# Designing a minibinder for mycoredoxin

The target is mycoredoxin: MDYTPAAGTITMFSTSWCGYCRRLKSQLDAQGIGYQEINIEEVEGTAELVASLNGGNQTVPTVIFPDGSTATNPSVSEVKARVAA

The starting design is a 75-residue minibinder: SLSNMTKKEALKYIKEKFPEYYEEFRRAIREGKEMAFNHAVNKAAFKDPELREVYVEYFDDYDDVKEALDELEAD

A model of the two together, with the target as the first chain:
């Protein structure tokens, strides 16, 4: 599966109980930055993908940028800077 | 329901109910290892659903949690 987002947006892997995810979504909404959210408990294979990006840990939020690069628990400032590239 | 707590009170709750998780979180914070804290909280919440309400409501910003830990330990 290819989760690379459209230009100007991000893909965010999450769970429904992730405090960092909730905070980041609120900040992205305030900045008008679009995101597609993928719940790793609901979408098959995505927990394993997130673990592969995090040394075996299913740590969320994990973000994919339009250039295919990733970040774990980025700040909203980091997202804003990298989504513009 | 764990509503209407401060972040300090949430940490105290974790310290009392889940002391091993508390010590892991505390160690990560005291060593300045934000990502280790993020991994520890995620792992704990996957393993113990009782932590999920605390995580989603109170552990949403590393710096705020670090400040709350400082306050708790100053008392």
């Amino acid at each position: 599966m290819d989760y690379t987002p459209a230009a100007g947006t991000i893909t965010m892997f999450s769970t429904s109980w992730c405090g960092y995810c909730r905070r980041l979504k609120s900040q992205l909404d305030a900045q008008g930055i679009g995101y597609q959210e993928i719940n790793i408990e609901e979408v098959e294979g995505t927990a394993e993908l997130v673990a592969s990006l995090n040394g075996g840990n299913q740590t969320v939020p994990t973000v994919i940028f339009p250039d295919g690069s990733t970040a774990t628990n980025p700040s909203v400032s980091e997202v804003k800077a990298r989504v513009a590239a | 329901s764990l509503s209407n707590m401060t972040k300090k009170e949430a940490l105290k709750y974790i310290k009392e109910k889940f002391p091993e998780y508390y010590e892991e979180f505390r160690r990560a914070i005291r060593e300045g290892k934000e990502m280790a804290f993020n991994h520890a909280v995620n792992k704990a919440a996957f393993k113990d659903p009782e932590l999920r309400e605390v995580y989603v409501e109170y552990f949403d910003d590393y710096d705020d949690v670090k400040e709350a830990l400082d306050e708790l330990e100053a008392d």

All structures and binding effects here are computed rather than measured, and they may be mistaken.

The binder sits on the target mainly through helices 3 and 4. Its A45, F46, R52, Y55 and V56 gather around W17 in a target loop, while its F37, N38 and Y55 meet Y20 in a target helix. Binder H39 and N42 lie against the target loop around T59, and E57, D60, D61 and D64 form salt bridges with target R22 and R23.

Mutations always name binder residues. Each candidate is made from, and compared with, the best design so far, called the current lead.

Candidate 1. Which way do R52E and Y55W, both in helix 4, shift predicted affinity? Prediction: sharply downward. No reliable bound arrangement emerges. In the lead, both residues touch target W17, and Y55 also covers C18, G19 and Y20. Either the reversed charge or the larger ring could be responsible.

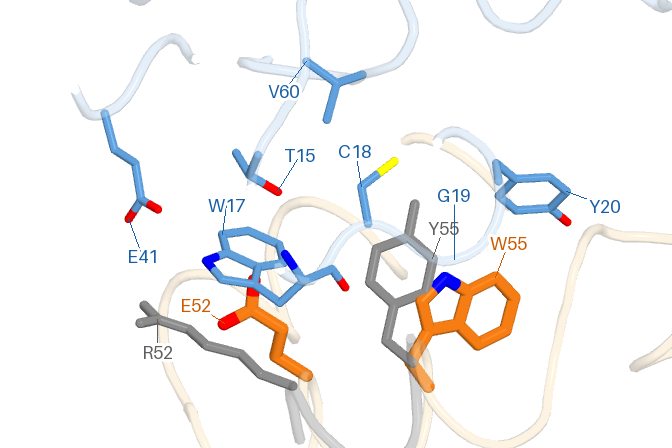
R52E and Y55W are overlaid on the lead's pose near target W17 and Y20, with old side chains gray, new ones orange and target residues blue. In every panel, a dashed line is a polar contact in that particular model; the description keeps to bonds found in a majority of the models.

Candidate 2. Is the target predicted to be held less tightly after F46L in helix 3 and V56A in helix 4? Prediction: no, more tightly. L46 keeps target W17 and Q58 but releases T15. A56 still rests on W17, and its backbone now hydrogen-bonds to W17 and R22. Smaller side chains may allow a closer approach, though neither mutation is tested alone. Both carry forward.

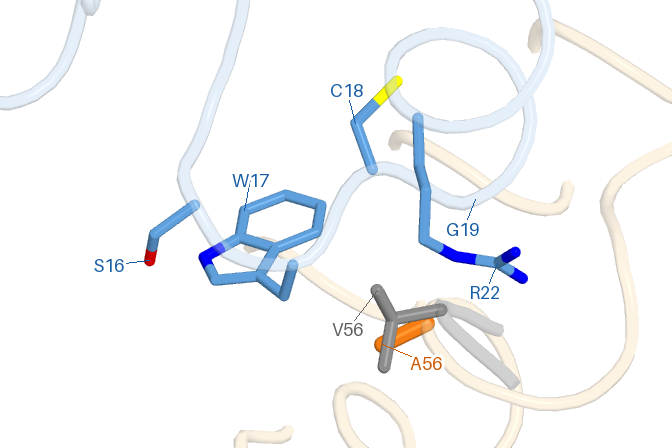
V56A is shown with target W17 and R22.

Candidate 3. If we make E34M in helix 3 and Y55Q, do we lose predicted affinity? Prediction: yes, a great deal. The complex cannot be placed with confidence. E34 only grazes target N73, whereas Y55 spans W17 through Y20 and hydrogen-bonds to the V60 backbone, so losing its ring is the likelier cause.

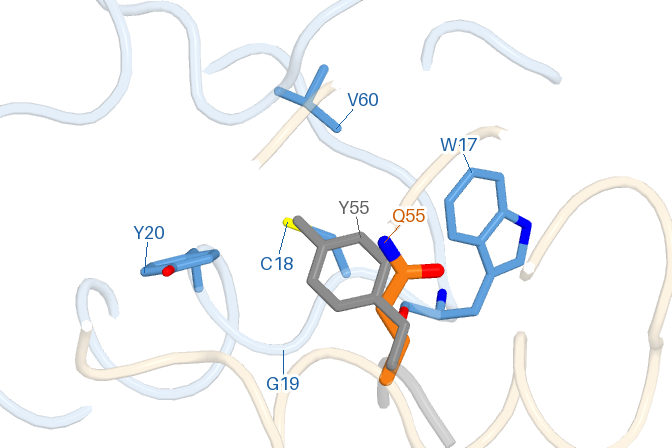
Y55Q is overlaid on the lead's pose near target W17, Y20 and V60.

Candidate 4. Does a variant with E34Q and R52L at least match the current lead? Prediction: no, it falls far short. Its placement on the target is uncertain. Arginine's long side chain lies against target W17, and leucine may be a poor substitute, although E34Q also removes a charge.

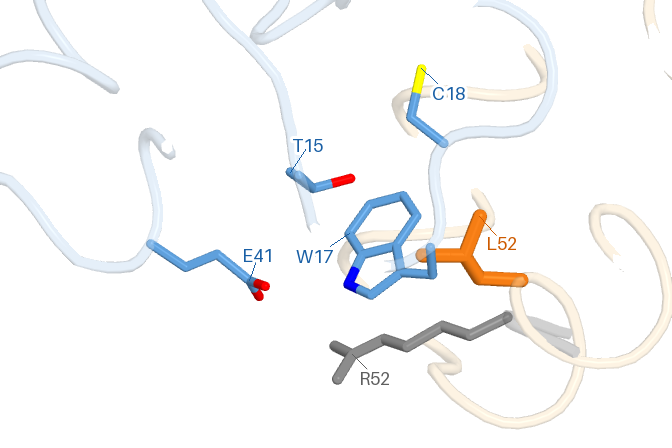
R52L is overlaid on the lead's pose near target W17 and E41.

Candidate 5. In which direction do R52L and F59V push predicted binding? Prediction: steeply downward. No dependable pose is found. F59, in the loop after helix 4, only brushes target G19 and Y20. Seeing R52L again raises suspicion of it, but F59 might also support the binder's fold.

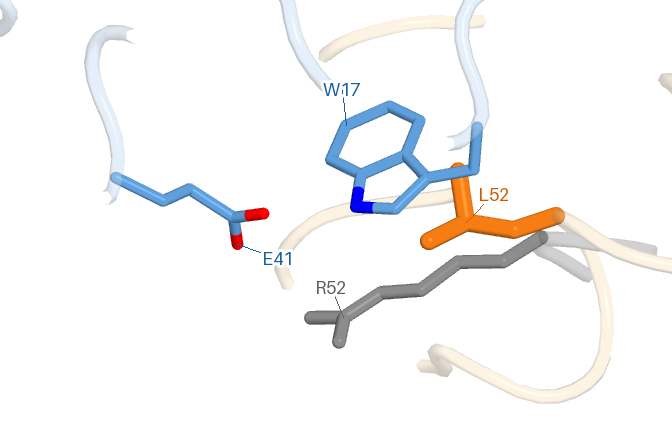
R52L is overlaid on the lead's pose beside target W17 and E41.

Candidate 6. Would predicted binding suffer with E34D and L46M? Prediction: yes, it would. M46 keeps target W17 but trades Q58 for I40, and D34 hardly reaches the target. Binder N38 loses its hydrogen bonds to Y20 and N73, which a new salt bridge from R52 to target E41 apparently cannot offset.

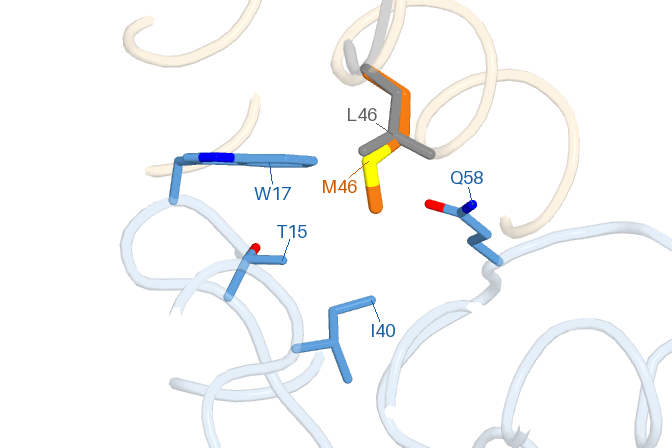
L46M is shown with target W17, I40 and Q58.

Candidate 7. Which way do N38M and N42Q, both in helix 3, shift predicted affinity? Prediction: upward. M38 gives up hydrogen bonds to target Y20 and N73 but lies against both and adds T59. Q42 extends from T59 to W17 and Q58, moving its hydrogen bond from the V60 backbone to that of Q58. The longer side chains plausibly fill this surface better, and the pair joins the lead.

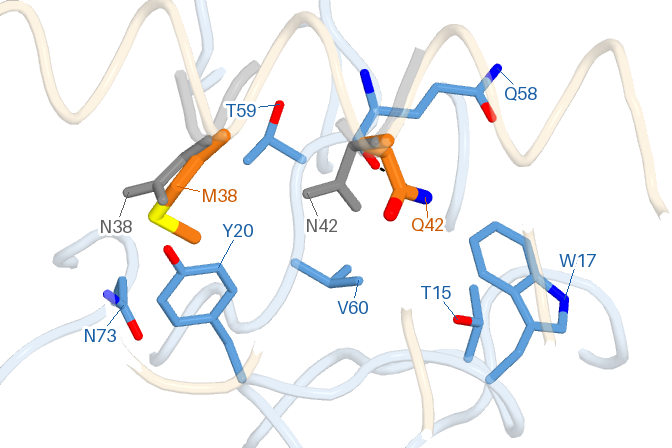
N38M and N42Q are shown with target W17, Y20, Q58, T59 and N73.

Candidate 8. Is the target predicted to be held less tightly after A56G? Prediction: yes, much less. Glycine keeps the backbone bond to target R22 but loses both the packing and the hydrogen bond with W17. Binder Y55 also slips off W17 and C18. Alanine's methyl group probably helps seat this segment and steady the helix.

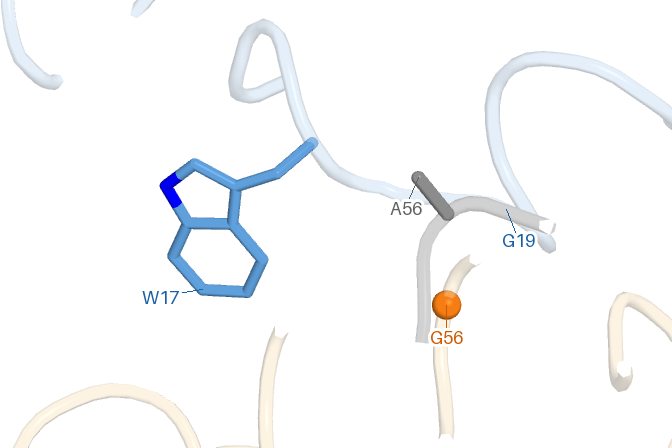
A56G is shown with target W17 and G19.

Candidate 9. If we make E57K in helix 4 and D61N in the following loop, do we lose predicted affinity? Prediction: no, it stays about level. K57 gives up the salt bridge to target R22, and N61 still touches R23. Binder D60 switches its bridge from R23 to R22, perhaps compensating, while D64 loses R23. The lead is unchanged.

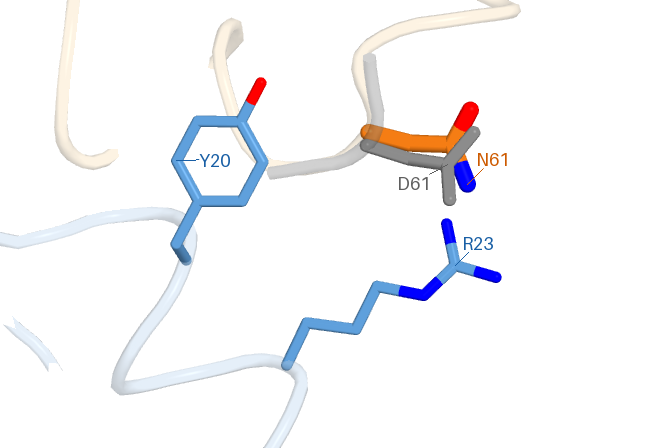
D61N is shown with target Y20 and R23.

Candidate 10. Does a variant with F37Q in helix 3 and A56M at least match the current lead? Prediction: no, it falls well short. Q37 replaces ring packing on target Y20 with a hydrogen bond. M56 touches W17 but loses the backbone bond to it, and binder Q42 and L46 stop packing against Q58. The extra bulk may displace the helices.

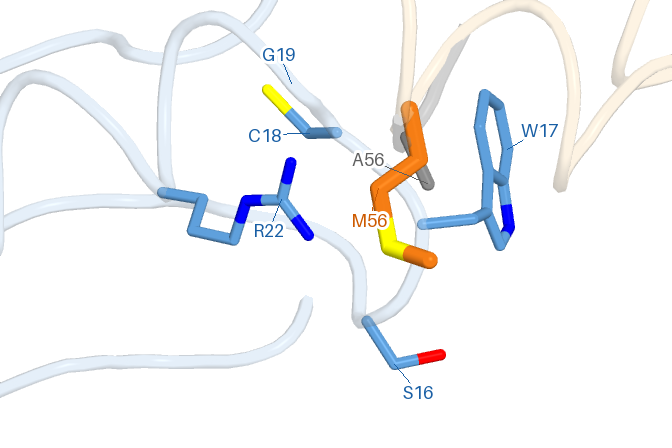
A56M is shown with target W17 and R22.

Candidate 11. In which direction do M38N and A56V push predicted binding? Prediction: strongly downward. No trustworthy pose remains to show what replaces M38's contacts with target Y20, T59 and N73, or A56's with W17 and R22. Both mutations restore starting residues, which suggests that their fit depends on the neighboring L46 and Q42.

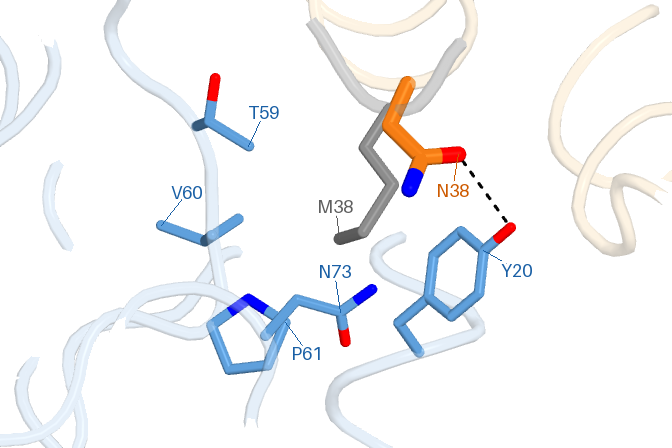
M38N is shown with target Y20, T59 and N73.

Candidate 12. Would predicted binding suffer with F37L and E57M? Prediction: yes, severely. Neither new residue holds a lasting contact, so the packing on target Y20 and the bridge to R22 from these positions disappear. Binder L46 and Y55 also leave W17. Since candidate 9 tolerates losing E57, F37L is the stronger suspect.

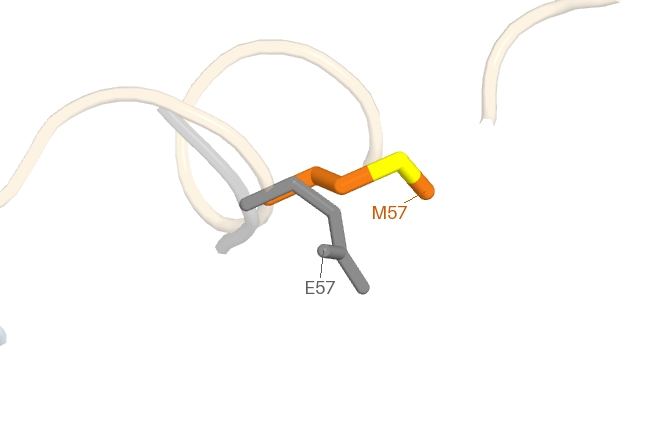
E57M is shown with the old binder overlaid on the new pose and no target residue near enough to draw.

Candidate 13. Which way do F37R and Y62K shift predicted affinity? Prediction: far downward. R37 scarcely reaches target Y20, and K62, in helix 5, loses the backbone hydrogen bond to it. Two aromatic rings also become positive charges, which may be unwelcome near the target's arginines.

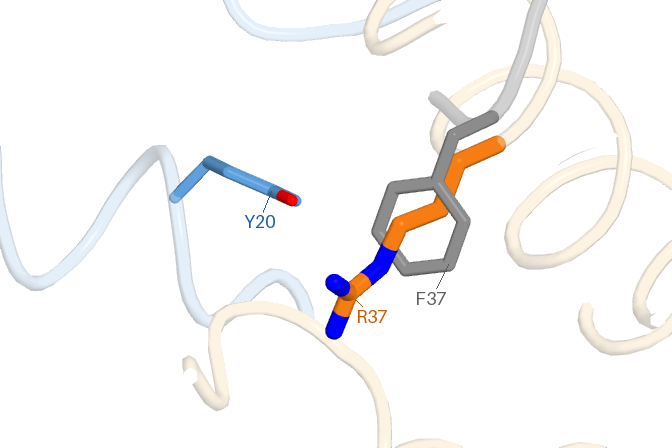
F37R is shown with target Y20.

Candidate 14. Is the target predicted to be held less tightly after H39N in helix 3 and Y55S? Prediction: yes, less tightly. N39 keeps target N57 and the hydrogen bond to T59, but no longer packs against T59. S55 hydrogen-bonds to the W17 and G19 backbones, which apparently does not make up for the surface the two rings cover.

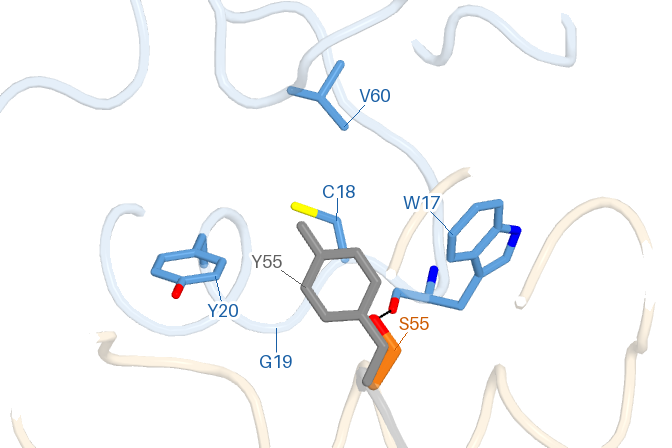
Y55S is shown with target W17, G19 and Y20.

Candidate 15. If we make R52I and the loop mutation D60Q, do we lose predicted affinity? Prediction: yes, heavily. I52 still touches target W17, but binder L46 and Y55 lose it. Neutral Q60 keeps G19 and forfeits the salt bridge to R23. Both disturbances may contribute.

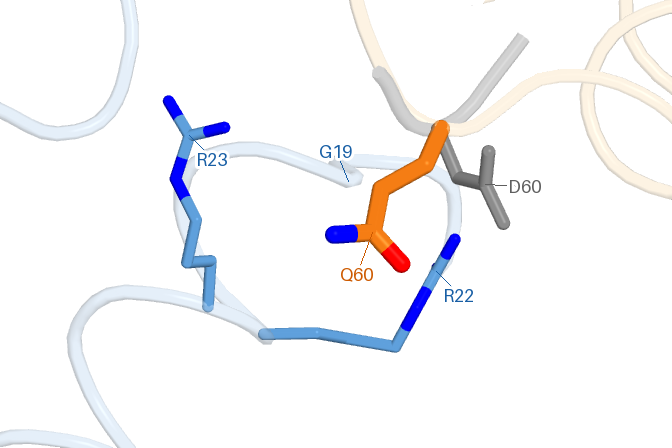
D60Q is shown near target G19, R22 and R23, with the old binder overlaid on the new pose.

Candidate 16. Does a variant with L46S and R52L at least match the current lead? Prediction: no, it falls far below. No convincing complex forms. Both original residues touch target W17, and L46 also meets Q58. Small, polar serine would offer the tryptophan little cover.

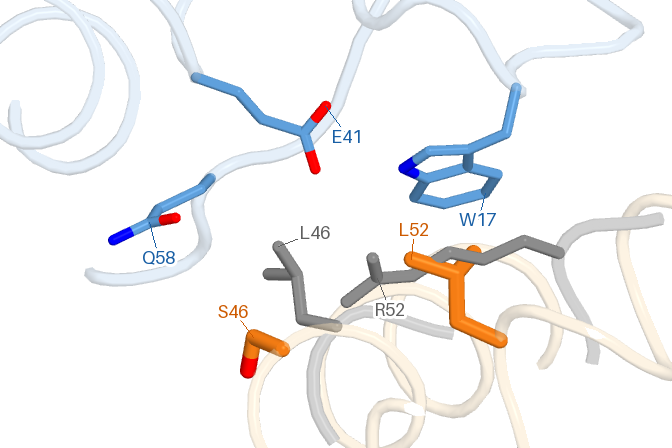
L46S and R52L are shown with target W17, E41 and Q58.

Candidate 17. In which direction does A45L, in helix 3, push predicted binding? Prediction: upward. Like alanine, leucine rests on target W17, but it probably buries more of the ring. The interface also shifts: binder E34 gains packing and a hydrogen bond with Y20, and D60 bridges to R22, while F37 loosens from Y20 and Y55 leaves W17 and C18. A45L carries forward.

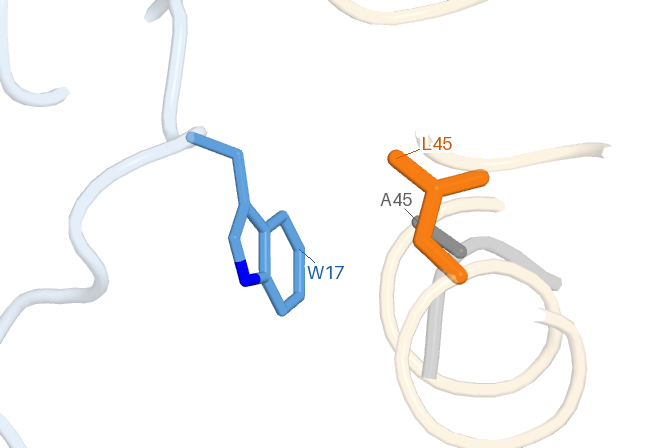
A45L is shown with target W17.

Candidate 18. Would predicted binding suffer with F37N and D61L? Prediction: yes, greatly. L61 touches target Y20 and R23 but cannot keep aspartate's salt bridge to R23. N37 makes no lasting contact, and binder M35 loses T72. F37 only grazes Y20 in this lead, so any cost of replacing it may be indirect.

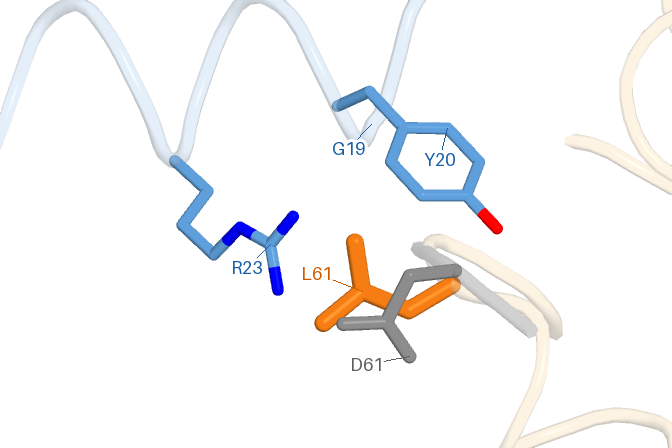
D61L is shown with target Y20 and R23.

Candidate 19. Which way does A56F shift predicted affinity? Prediction: downward. A56 now only skims target W17 and R22, whereas F56 spreads across W17, C18, G19 and Y20. The added contacts do not explain the decline, though the ring may fit with some strain.

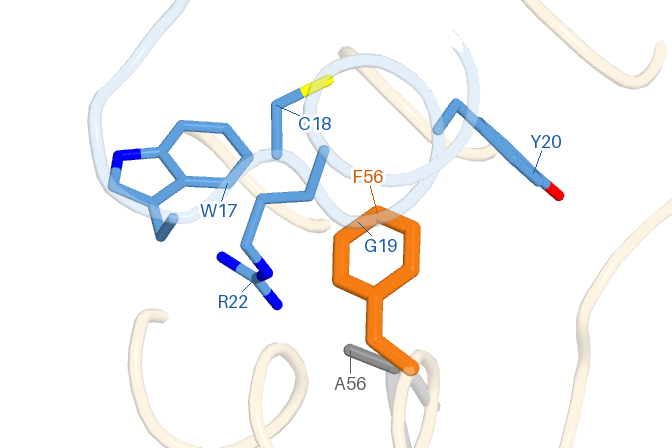
A56F is shown near target W17 through Y20, with the old binder overlaid on the new pose.

The best design overall is candidate 17, carrying N38M, N42Q, A45L, F46L and V56A. It has a confidently modelled interface and is predicted to bind far better than the start.

Its sequence is: SLSNMTKKEALKYIKEKFPEYYEEFRRAIREGKEMAFMHAVQKALLKDPELREVYAEYFDDYDDVKEALDELEAD

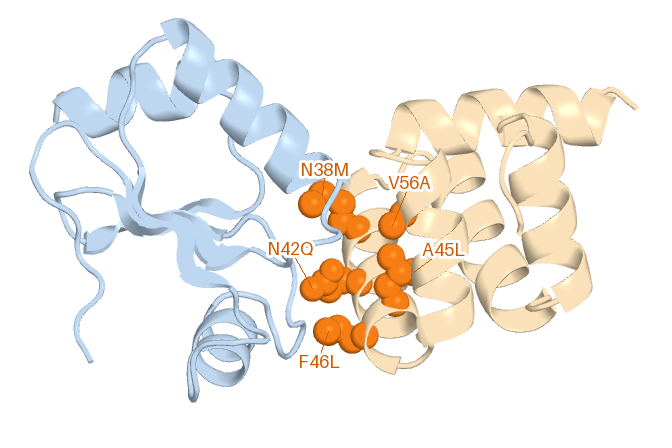
The final complex shows the target in pale blue, the binder in pale orange and the side chains changed from the start as orange spheres.

What does this target want from a binder? The predictions favor enclosing target W17 with leucines at binder positions 45 and 46, glutamine at 42 and arginine at 52. Along the target's Y20, T59 and N73, they favor methionine at 38, introduced together with Q42. Binder E34 and the Y62 backbone hydrogen-bond to Y20, H39 holds T59, and M35 rests on T72. Acidic D60 and D61 complement target R22 and R23, although some charge changes here are tolerated.

At position 56 the predictions favor alanine and argue against both glycine and bulky side chains. They also discourage replacing F37, R52 or Y55: every such candidate fares worse, though each carries a second mutation, and F37 and Y55 contribute little direct contact in the final model.